# Fitting a minibinder to azadirone synthase

How does a small protein grip a surface that mixes oily side chains, exposed backbone and charges? Nonpolar groups favor burial, while polar groups pulled out of water need new hydrogen-bond partners. That is the problem posed by this site on the Fe2OG dioxygenase domain of azadirone synthase LFS from Melia azedarach. All structures and outcomes here come from computer prediction, with no binding measured.

The target sequence: ANANYTNMFHYGVHGANLLKDVVGTTPHCDLNLFTLLATDDIWGLQICREKNAESQVWEAIAPVKGAYIVNVGDMLEMLTNGIFRSILHRVVFNQERYSTGTFICP

The starting binder, 91 residues long: MPLAIRPASDDDEFTLDEFIRALNDPEKRPEAIELFPRLVARYLLPGLDPNERYYVRIIVSPSKDPKLINATLEFELPSGGKIEVLFQYRQ

Predicted structure:
């Protein structure tokens, strides 16, 4: 059996700097097996494929209605002895944003 | 290059444990990597009709580390939606 769970995330825009990008989550990898993400149509998700690089490059992932993004987590990397690598990601946003995450745990 | 996932289960069912064991066996590893879309479908898409054909495209690009491949699986859903699986794997 698995211990899947779903959270809803709200990234609010508050205060005077509405055009300034705000960090919604800091860079991290999810600890679980993998995460199914669904977002609204507001940009915010970024990934870093070269997570151990001295100068990290962040790729913005376009929101798509009716789409899910799946991030591989640390548990899958560990169980596969590094053959699959977890995805370093963050959220940076400049307008109100909602997403849900379903976390797949074995 | 799109891959058609065989939705009807003529094969033995496999579990996460079976997938992990196959990945850790160097002789079985290439076949296990090709089965990853079916693992995703088994765990992330439980409402899918098993008699329906689903198309998966694998998009790869090189990593700065020559032993790593950056990959995206794109599942095309019958509803017109998509599932994008973003991952990196070691050759």
């Amino acid at each position: 059996a698995n211990a899947n769970y779903t959270n809803m995330f709200h990234y609010g825009v508050h205060g005077a700097n509405l055009l300034k990008d705000v960090v919604g989550t800091t860079p991290h990898c999810d600890l679980n097996l993998f995460t199914l993400l669904a977002t609204d149509d507001i940009w915010g998700l970024q990934i870093c494929r070269e997570k151990n690089a001295e100068s990290q490059v962040w790729e913005a992932i376009a929101p798509v209605k009716g789409a899910y993004i799946v991030n591989v987590g640390d548990m899958l990397e560990m169980l596969t002895n590094g053959i699959f690598r977890s995805i370093l990601h963050r959220v940076v946003f400049n307008q109100e944003r909602y997403s849900t995450g379903t976390f797949i745990c074995p | 290059m799109p891959l058609a996932i065989r939705p009807a289960s003529d094969d033995d069912e496999f579990t996460l444990d079976e997938f992990i064991r196959a990945l850790n066996d160097p002789e079985k590893r290439p076949e296990a990597i090709e089965l990853f879309p079916r693992l995703v479908a088994r765990y992330l898409l439980p409402g899918l009709d098993p008699n329906e054909r689903y198309y998966v495209r694998i998009i790869v690009s090189p990593s700065k580390d020559p032993k790593l491949i950056n990959a995206t699986l794109e599942f095309e859903l019958p509803s017109g939606g998509k599932i994008e699986v973003l991952f990196q794997y070691r050759q």

The binder rests its second and third helices against the target and pairs its third strand with the target's backbone. Each candidate is compared with the parent, the best design up to that point. Target residues are always marked as such; all others belong to the binder.

## 1. E84F

E84, in the third strand, makes backbone hydrogen bonds to target Y68 and V70 and lies against target I69. Its replacement is predicted to boost binding greatly, and this candidate becomes the parent. F84 keeps those bonds and covers target V64, A67 and I69, a nonpolar patch that probably suits a ring far better than a carboxylate.

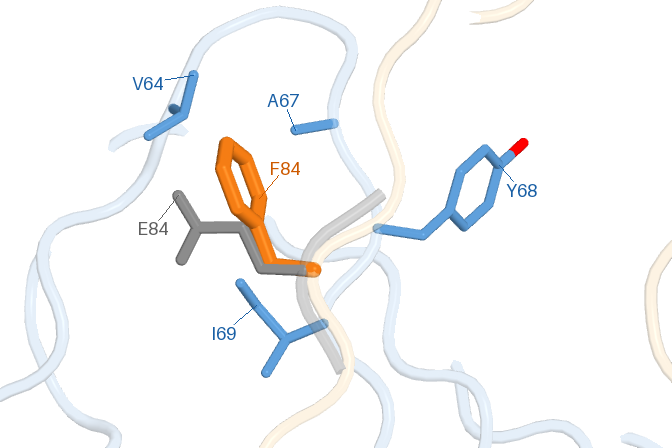
E84F beside target V64, A67, Y68 and I69, with the old side chain gray, the new one orange and target residues blue, as in all close-ups. Only one of the repeated predictions is pictured each time, with dashes for its possible hydrogen bonds; some don't hold up in repeat predictions, and the text doesn't count them.

## 2. F36I+N70D+R90E

Helical F36 touches target F34, L76 and F84. On the strands, N70 meets target R49, while R90 touches target I83 near the like-charged target R85. Predicted binding is sharply reduced, so the parent stays. E90 gains a salt bridge to target R85 and D70 keeps its neighbor, but I36 loses steady contact. The lost hydrophobic packing may outweigh the charge pairing.

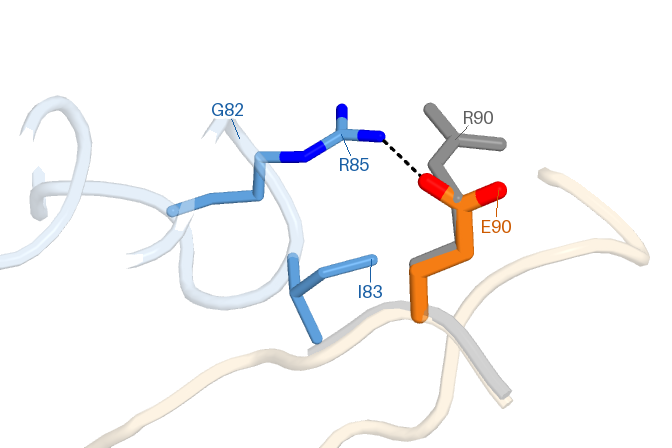
R90E with target G82, I83 and R85.

## 3. Y89L

Y89, in the third strand, leans on target F84. With leucine, predicted binding is unchanged, and the parent is kept. L89 touches target I83 and F84, suggesting that this contact needs no aromatic ring.

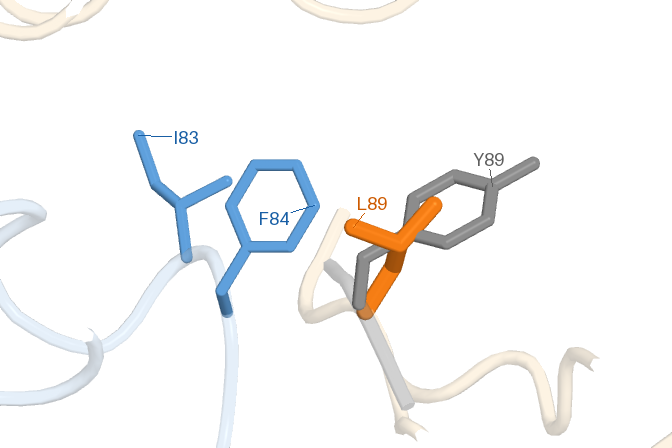
Y89L with target I83 and F84.

## 4. I20V+F36L+F84E

I20, in the second helix, contacts target L79 and T80. F36 meets target F34, L76 and F84, and the binder's F84 covers target V64, A67 and I69. This candidate is expected to be a much weaker binder and is dropped. No reliable complex emerges. Undoing the first replacement is a likely cause, though the smaller helical side chains may contribute.

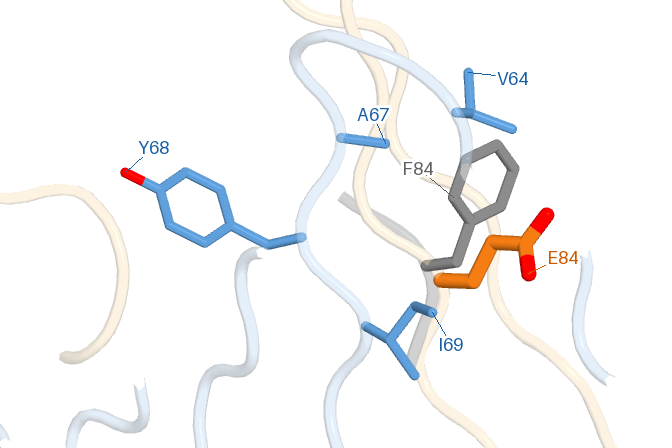
F84E with target V64, A67, Y68 and I69.

## 5. V85E

V85, in the paired strand, sits against target V70. Glutamate is predicted to diminish binding severely and is discarded. The binder has no dependable placement, plausibly because a charge would be buried against a nonpolar surface.

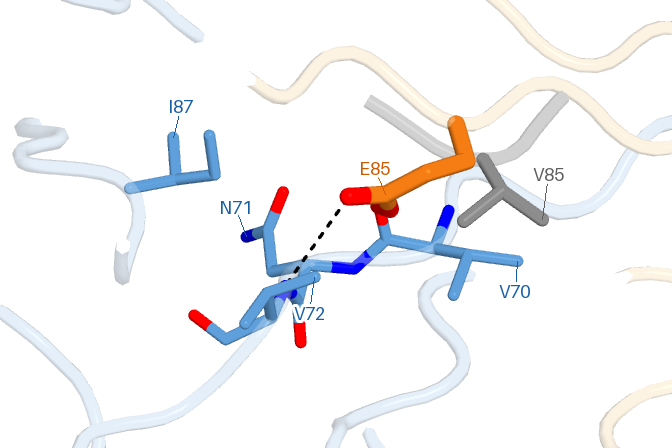
V85E with target V70, N71, V72 and I87.

## 6. F36M+D65L+Q88T

F36 touches target F34, L76 and F84, and loop residue D65 grazes target E50. Q88 hydrogen-bonds to the backbone of target R49 and R85. Predicted binding holds steady, as does the parent. M36 retains the ring's partners, perhaps because methionine is long and flexible. L65 reaches target E50, N52 and A53, while T88 loses the bond to target R49.

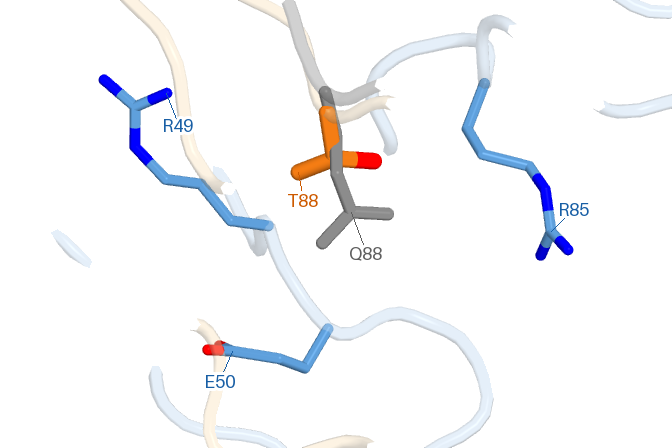
Q88T with target R49, E50 and R85.

## 7. K82Y+L86F+Y89F

Along the third strand, K82 pairs with target Y68, L86 contacts target I47, I61 and I69, and Y89 touches target F84. Expected affinity is unchanged, and none is adopted. The new rings preserve these contacts, and Y82 adds a backbone bond to target G66, for no net gain.

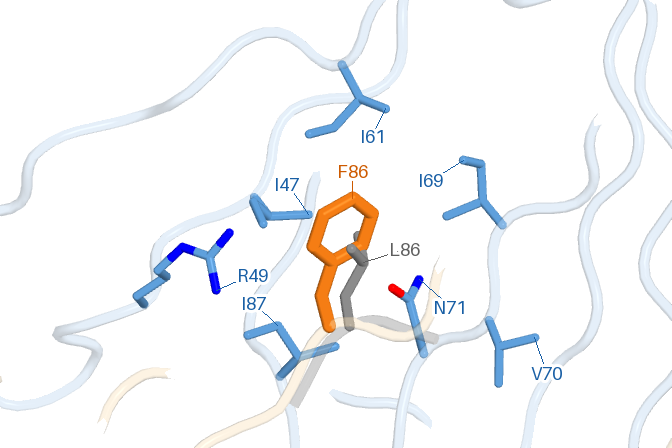
L86F with target I47, R49, I61, I69, V70, N71 and I87.

## 8. V85M

The parent's V85 rests on target V70. Methionine is expected to reduce affinity greatly, so valine stays. M85 reaches target F34, V70 and V72, but neighboring L86 loses target I69. Together with V85E, this suggests a tight space that prefers a compact, strand-favoring side chain.

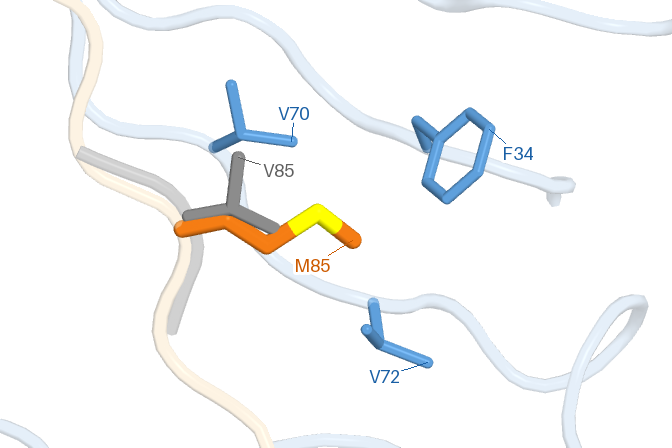
V85M with target F34, V70 and V72.

## 9. L44V+G47H+K64R

In the third helix, L44 contacts target V70 and I104, while G47 has no lasting partner. Loop residue K64 touches target E50 and bonds to it through the backbone. Predicted binding is improved, making this the parent. V44 adds target F34 and L36, and H47 reaches target N4, T102 and I104. R64 gains a salt bridge to target E50 and a hydrogen bond to the backbone of target S55. Any of these could explain the gain.

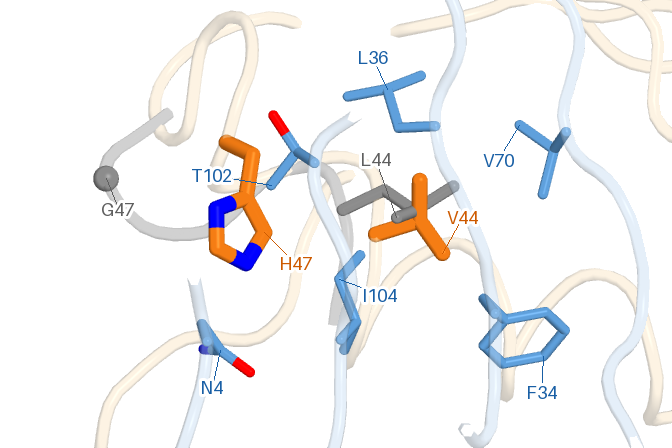
L44V and G47H with target N4, F34, L36, V70, T102 and I104.

## 10. L48I+L86H+Q88T

Helical L48 touches target L36 and Y68. L86 contacts target I47, I61 and I69 and pairs with target V70, while Q88 bonds to the backbone of target R49 and R85. The combination is expected to enhance affinity and becomes the parent. I48 and T88 keep the old partners. H86 gives up target I69 and V70 but hydrogen-bonds to target R49. Histidine may suit this boundary between oily and polar surfaces, though its effect is not isolated.

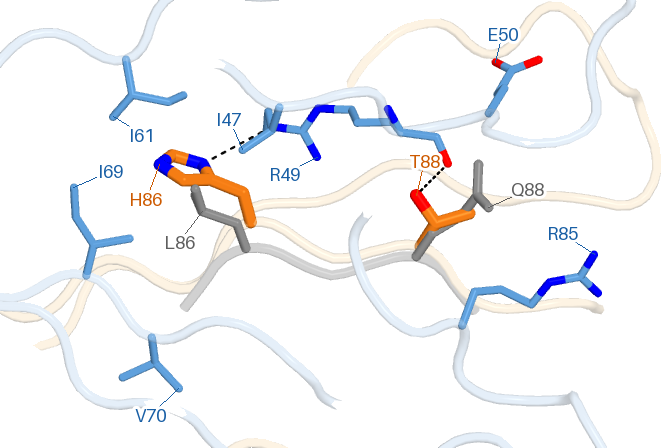
L86H and Q88T with target I47, R49, E50, I61, I69, V70 and R85.

## 11. F36V+I83W+T88W

F36 lies against target F34, L76 and F84, I83 against target Y68, and T88 between target R49 and R85. Predicted binding is drastically reduced, and the candidate is set aside. The prediction settles on no trustworthy arrangement. Valine could leave a cavity, or the tryptophans could crowd the strand.

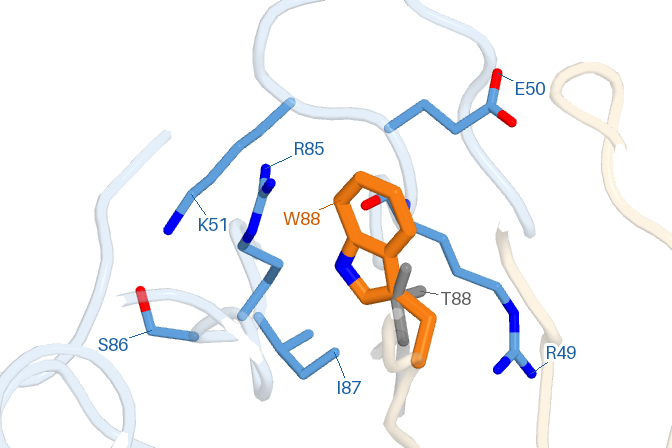
T88W with target R49, E50, K51, R85, S86 and I87.

## 12. Y43N+T72I+I83V

Helical Y43 touches target L33, F34 and P106. T72, in the second strand, hydrogen-bonds to target R49, and I83 meets target Y68. Predicted binding stays level, and the parent remains. N43 keeps only target F34, and V83 still meets target Y68. Both I72 and H86 are left without bonds to target R49, though a new one from T88 may compensate.

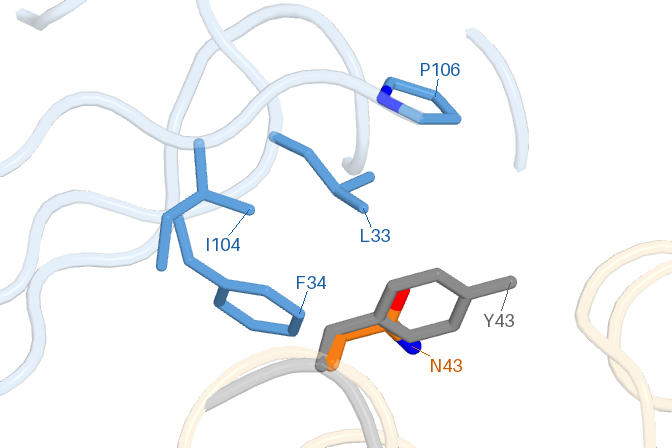
Y43N with target L33, F34, I104 and P106.

## 13. I20M+D65Q+L68E

I20 contacts target L79 and T80, while D65 and L68 only brush target E50 and R85, respectively. No change in affinity is predicted, so the parent stands. M20 keeps target L79, Q65 meets target E50 and A53, and E68 forms a salt bridge with target R85. That pair may gain little over solvation by water.

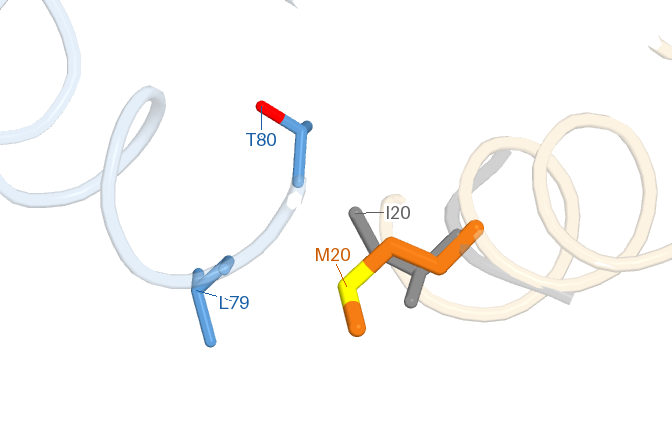
I20M with target L79 and T80.

## 14. H47D+D65H+H86I

H47 hydrogen-bonds to target N4 and touches target T102 and I104. D65 skims target E50, and H86 contacts target I47 and I61 while bonding to target R49. This is expected to be a weaker binder and is not kept. D47 retains only its hydrogen bond, I86 only its packing, and H65 stays marginal. The histidines at 47 and 86 may be useful because they do both jobs.

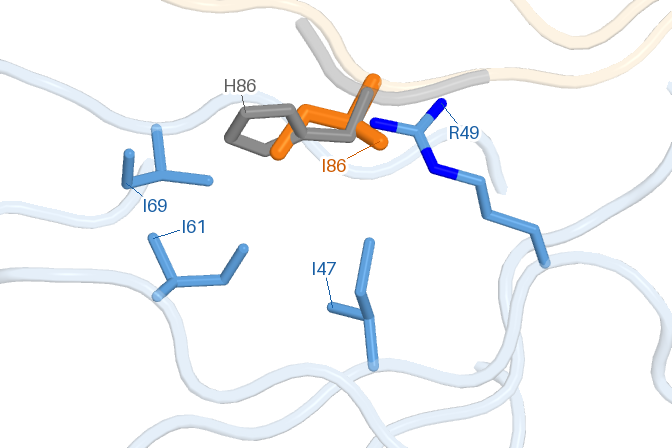
H86I with target I47, R49, I61 and I69.

## 15. Y43E

Y43 spans target L33, F34 and P106. Glutamate leaves predicted binding unchanged and is not carried forward. E43 still touches target L33 and F34, probably with its charged tip free to reach water.

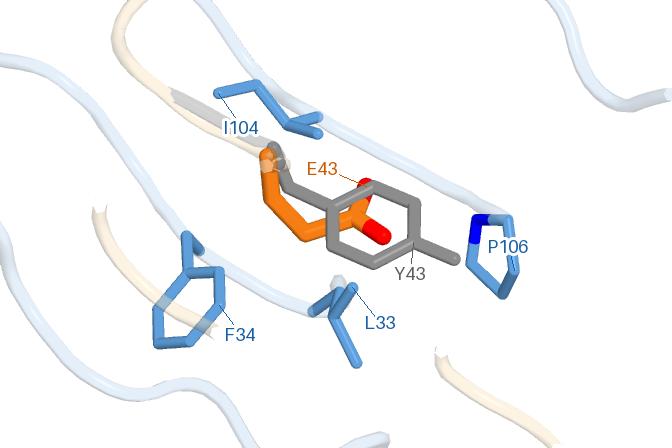
Y43E with target L33, F34, I104 and P106.

## 16. L16Q+D65N+T88A

L16, in the second helix, contacts target L33, L79 and P106. D65 grazes target E50, and T88 bonds to target R49 and R85. Expected affinity is similar, so the parent continues. Q16 and N65 make only glancing contact, and A88 keeps just its backbone pairing with target R85. H86 also loses its bond to target R49, so that bond seems dispensable.

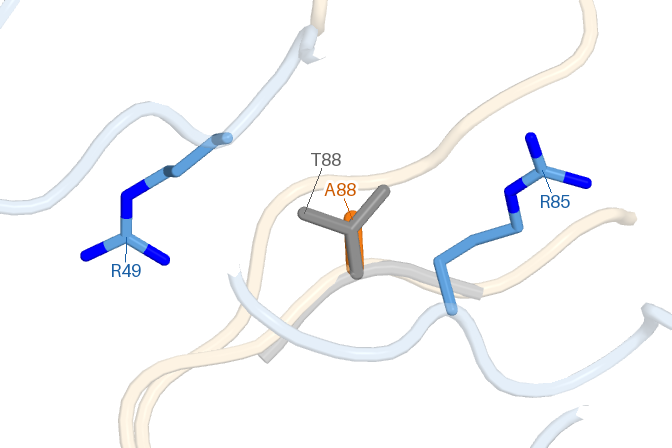
T88A with target R49 and R85.

## 17. L23Q+I83V+R90K

Helical L23 touches target T80, I83 and F84. The binder's I83 meets target Y68, and R90 pairs with target I83 near target R85. Predicted binding is again unchanged, with no new parent. Q23 keeps only target F84, V83 holds its contact, and K90 preserves the pairing. Less repulsion from target R85 might offset the lost packing.

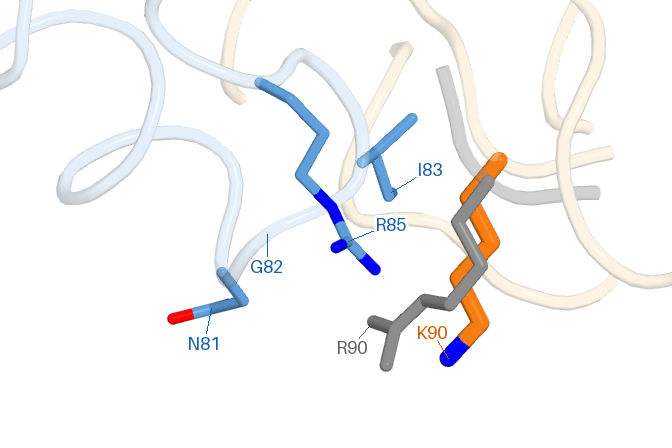
R90K with target N81, G82, I83 and R85.

## 18. R64Y+K82D+T88F

R64 engages target E50 and S55, K82 pairs with target Y68, and T88 bonds to target R49 and R85. These replacements are predicted to diminish binding and are rejected. D82 keeps its pairing, but Y64 loses the salt bridge and the bond to target S55. F88 trades a hydrogen bond for contact with target R49 and E50, and its ring may fit poorly among these charges.

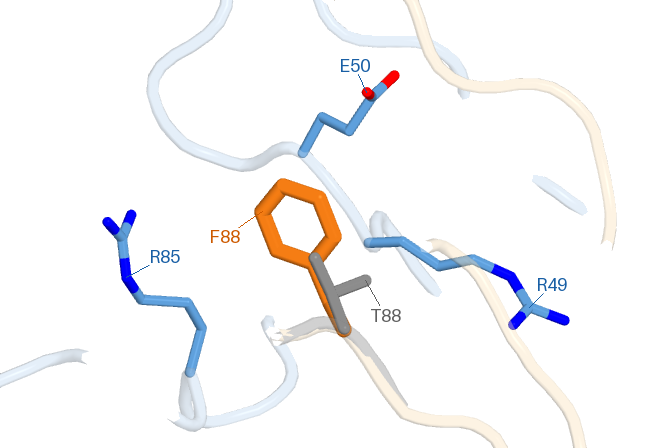
T88F with target R49, E50 and R85.

## 19. I48V+R64V+F84Y

I48 touches target L36 and Y68, R64 forms its salt bridge with target E50, and F84 covers target V64 and A67. Predicted binding is comparable, and the parent is retained. V48 keeps its partners, and Y84 adds target I69. The binder's V64 lacks the salt bridge, which therefore appears nonessential.

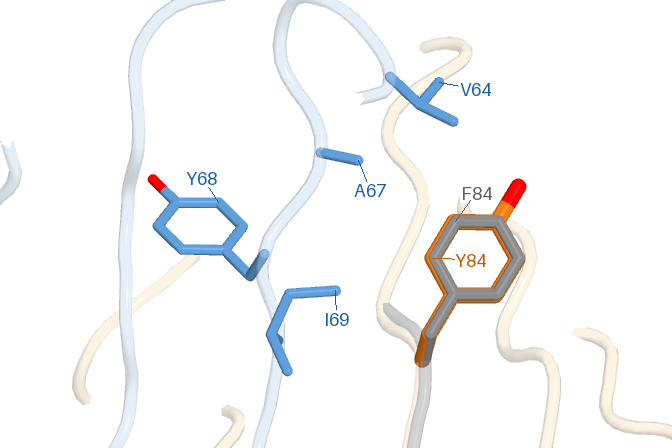
F84Y with target V64, A67, Y68 and I69.

## The resulting design and its lessons

The best design is candidate 10, which carries L44V+G47H+L48I+K64R+E84F+L86H+Q88T. Its interface is modelled with confidence, and its predicted binding is greatly improved over the start.

The final sequence: MPLAIRPASDDDEFTLDEFIRALNDPEKRPEAIELFPRLVARYVLPHIDPNERYYVRIIVSPSRDPKLINATLEFELPSGGKIFVHFTYRQ

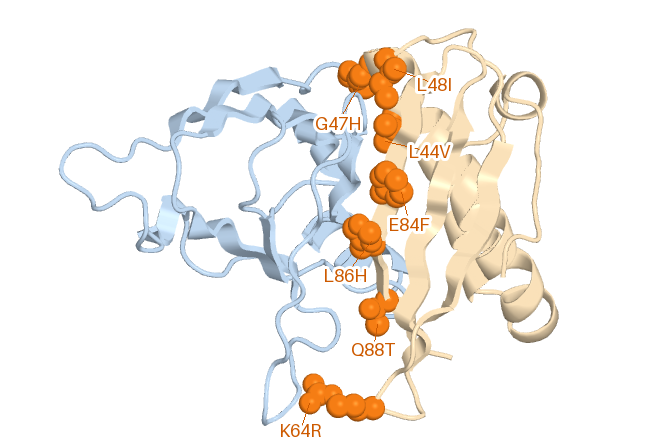
The final complex, with the target pale blue, the binder pale orange and side chains that differ from the start as orange spheres.

The predictions favor a binder whose strand pairs with the target's backbone around target Y68 and R85. The clearest preferences are an aromatic ring at binder position 84, over target V64 and A67, and a compact valine at 85, against target V70. Glutamate at either position, or methionine at 85, is best avoided.

Evidence from combined replacements is less certain. It favors phenylalanine or methionine at 36, against target F34, L76 and F84, over shorter aliphatic side chains. It also favors modest nonpolar residues at 44 and 48, histidines at 47 and 86, and no bulky ring at 88. Positions 16, 23, 43 and 65 appear tolerant, and extra salt bridges bring no consistent predicted benefit. Above all, the predictions favor well-fitted nonpolar contacts alongside the paired strand.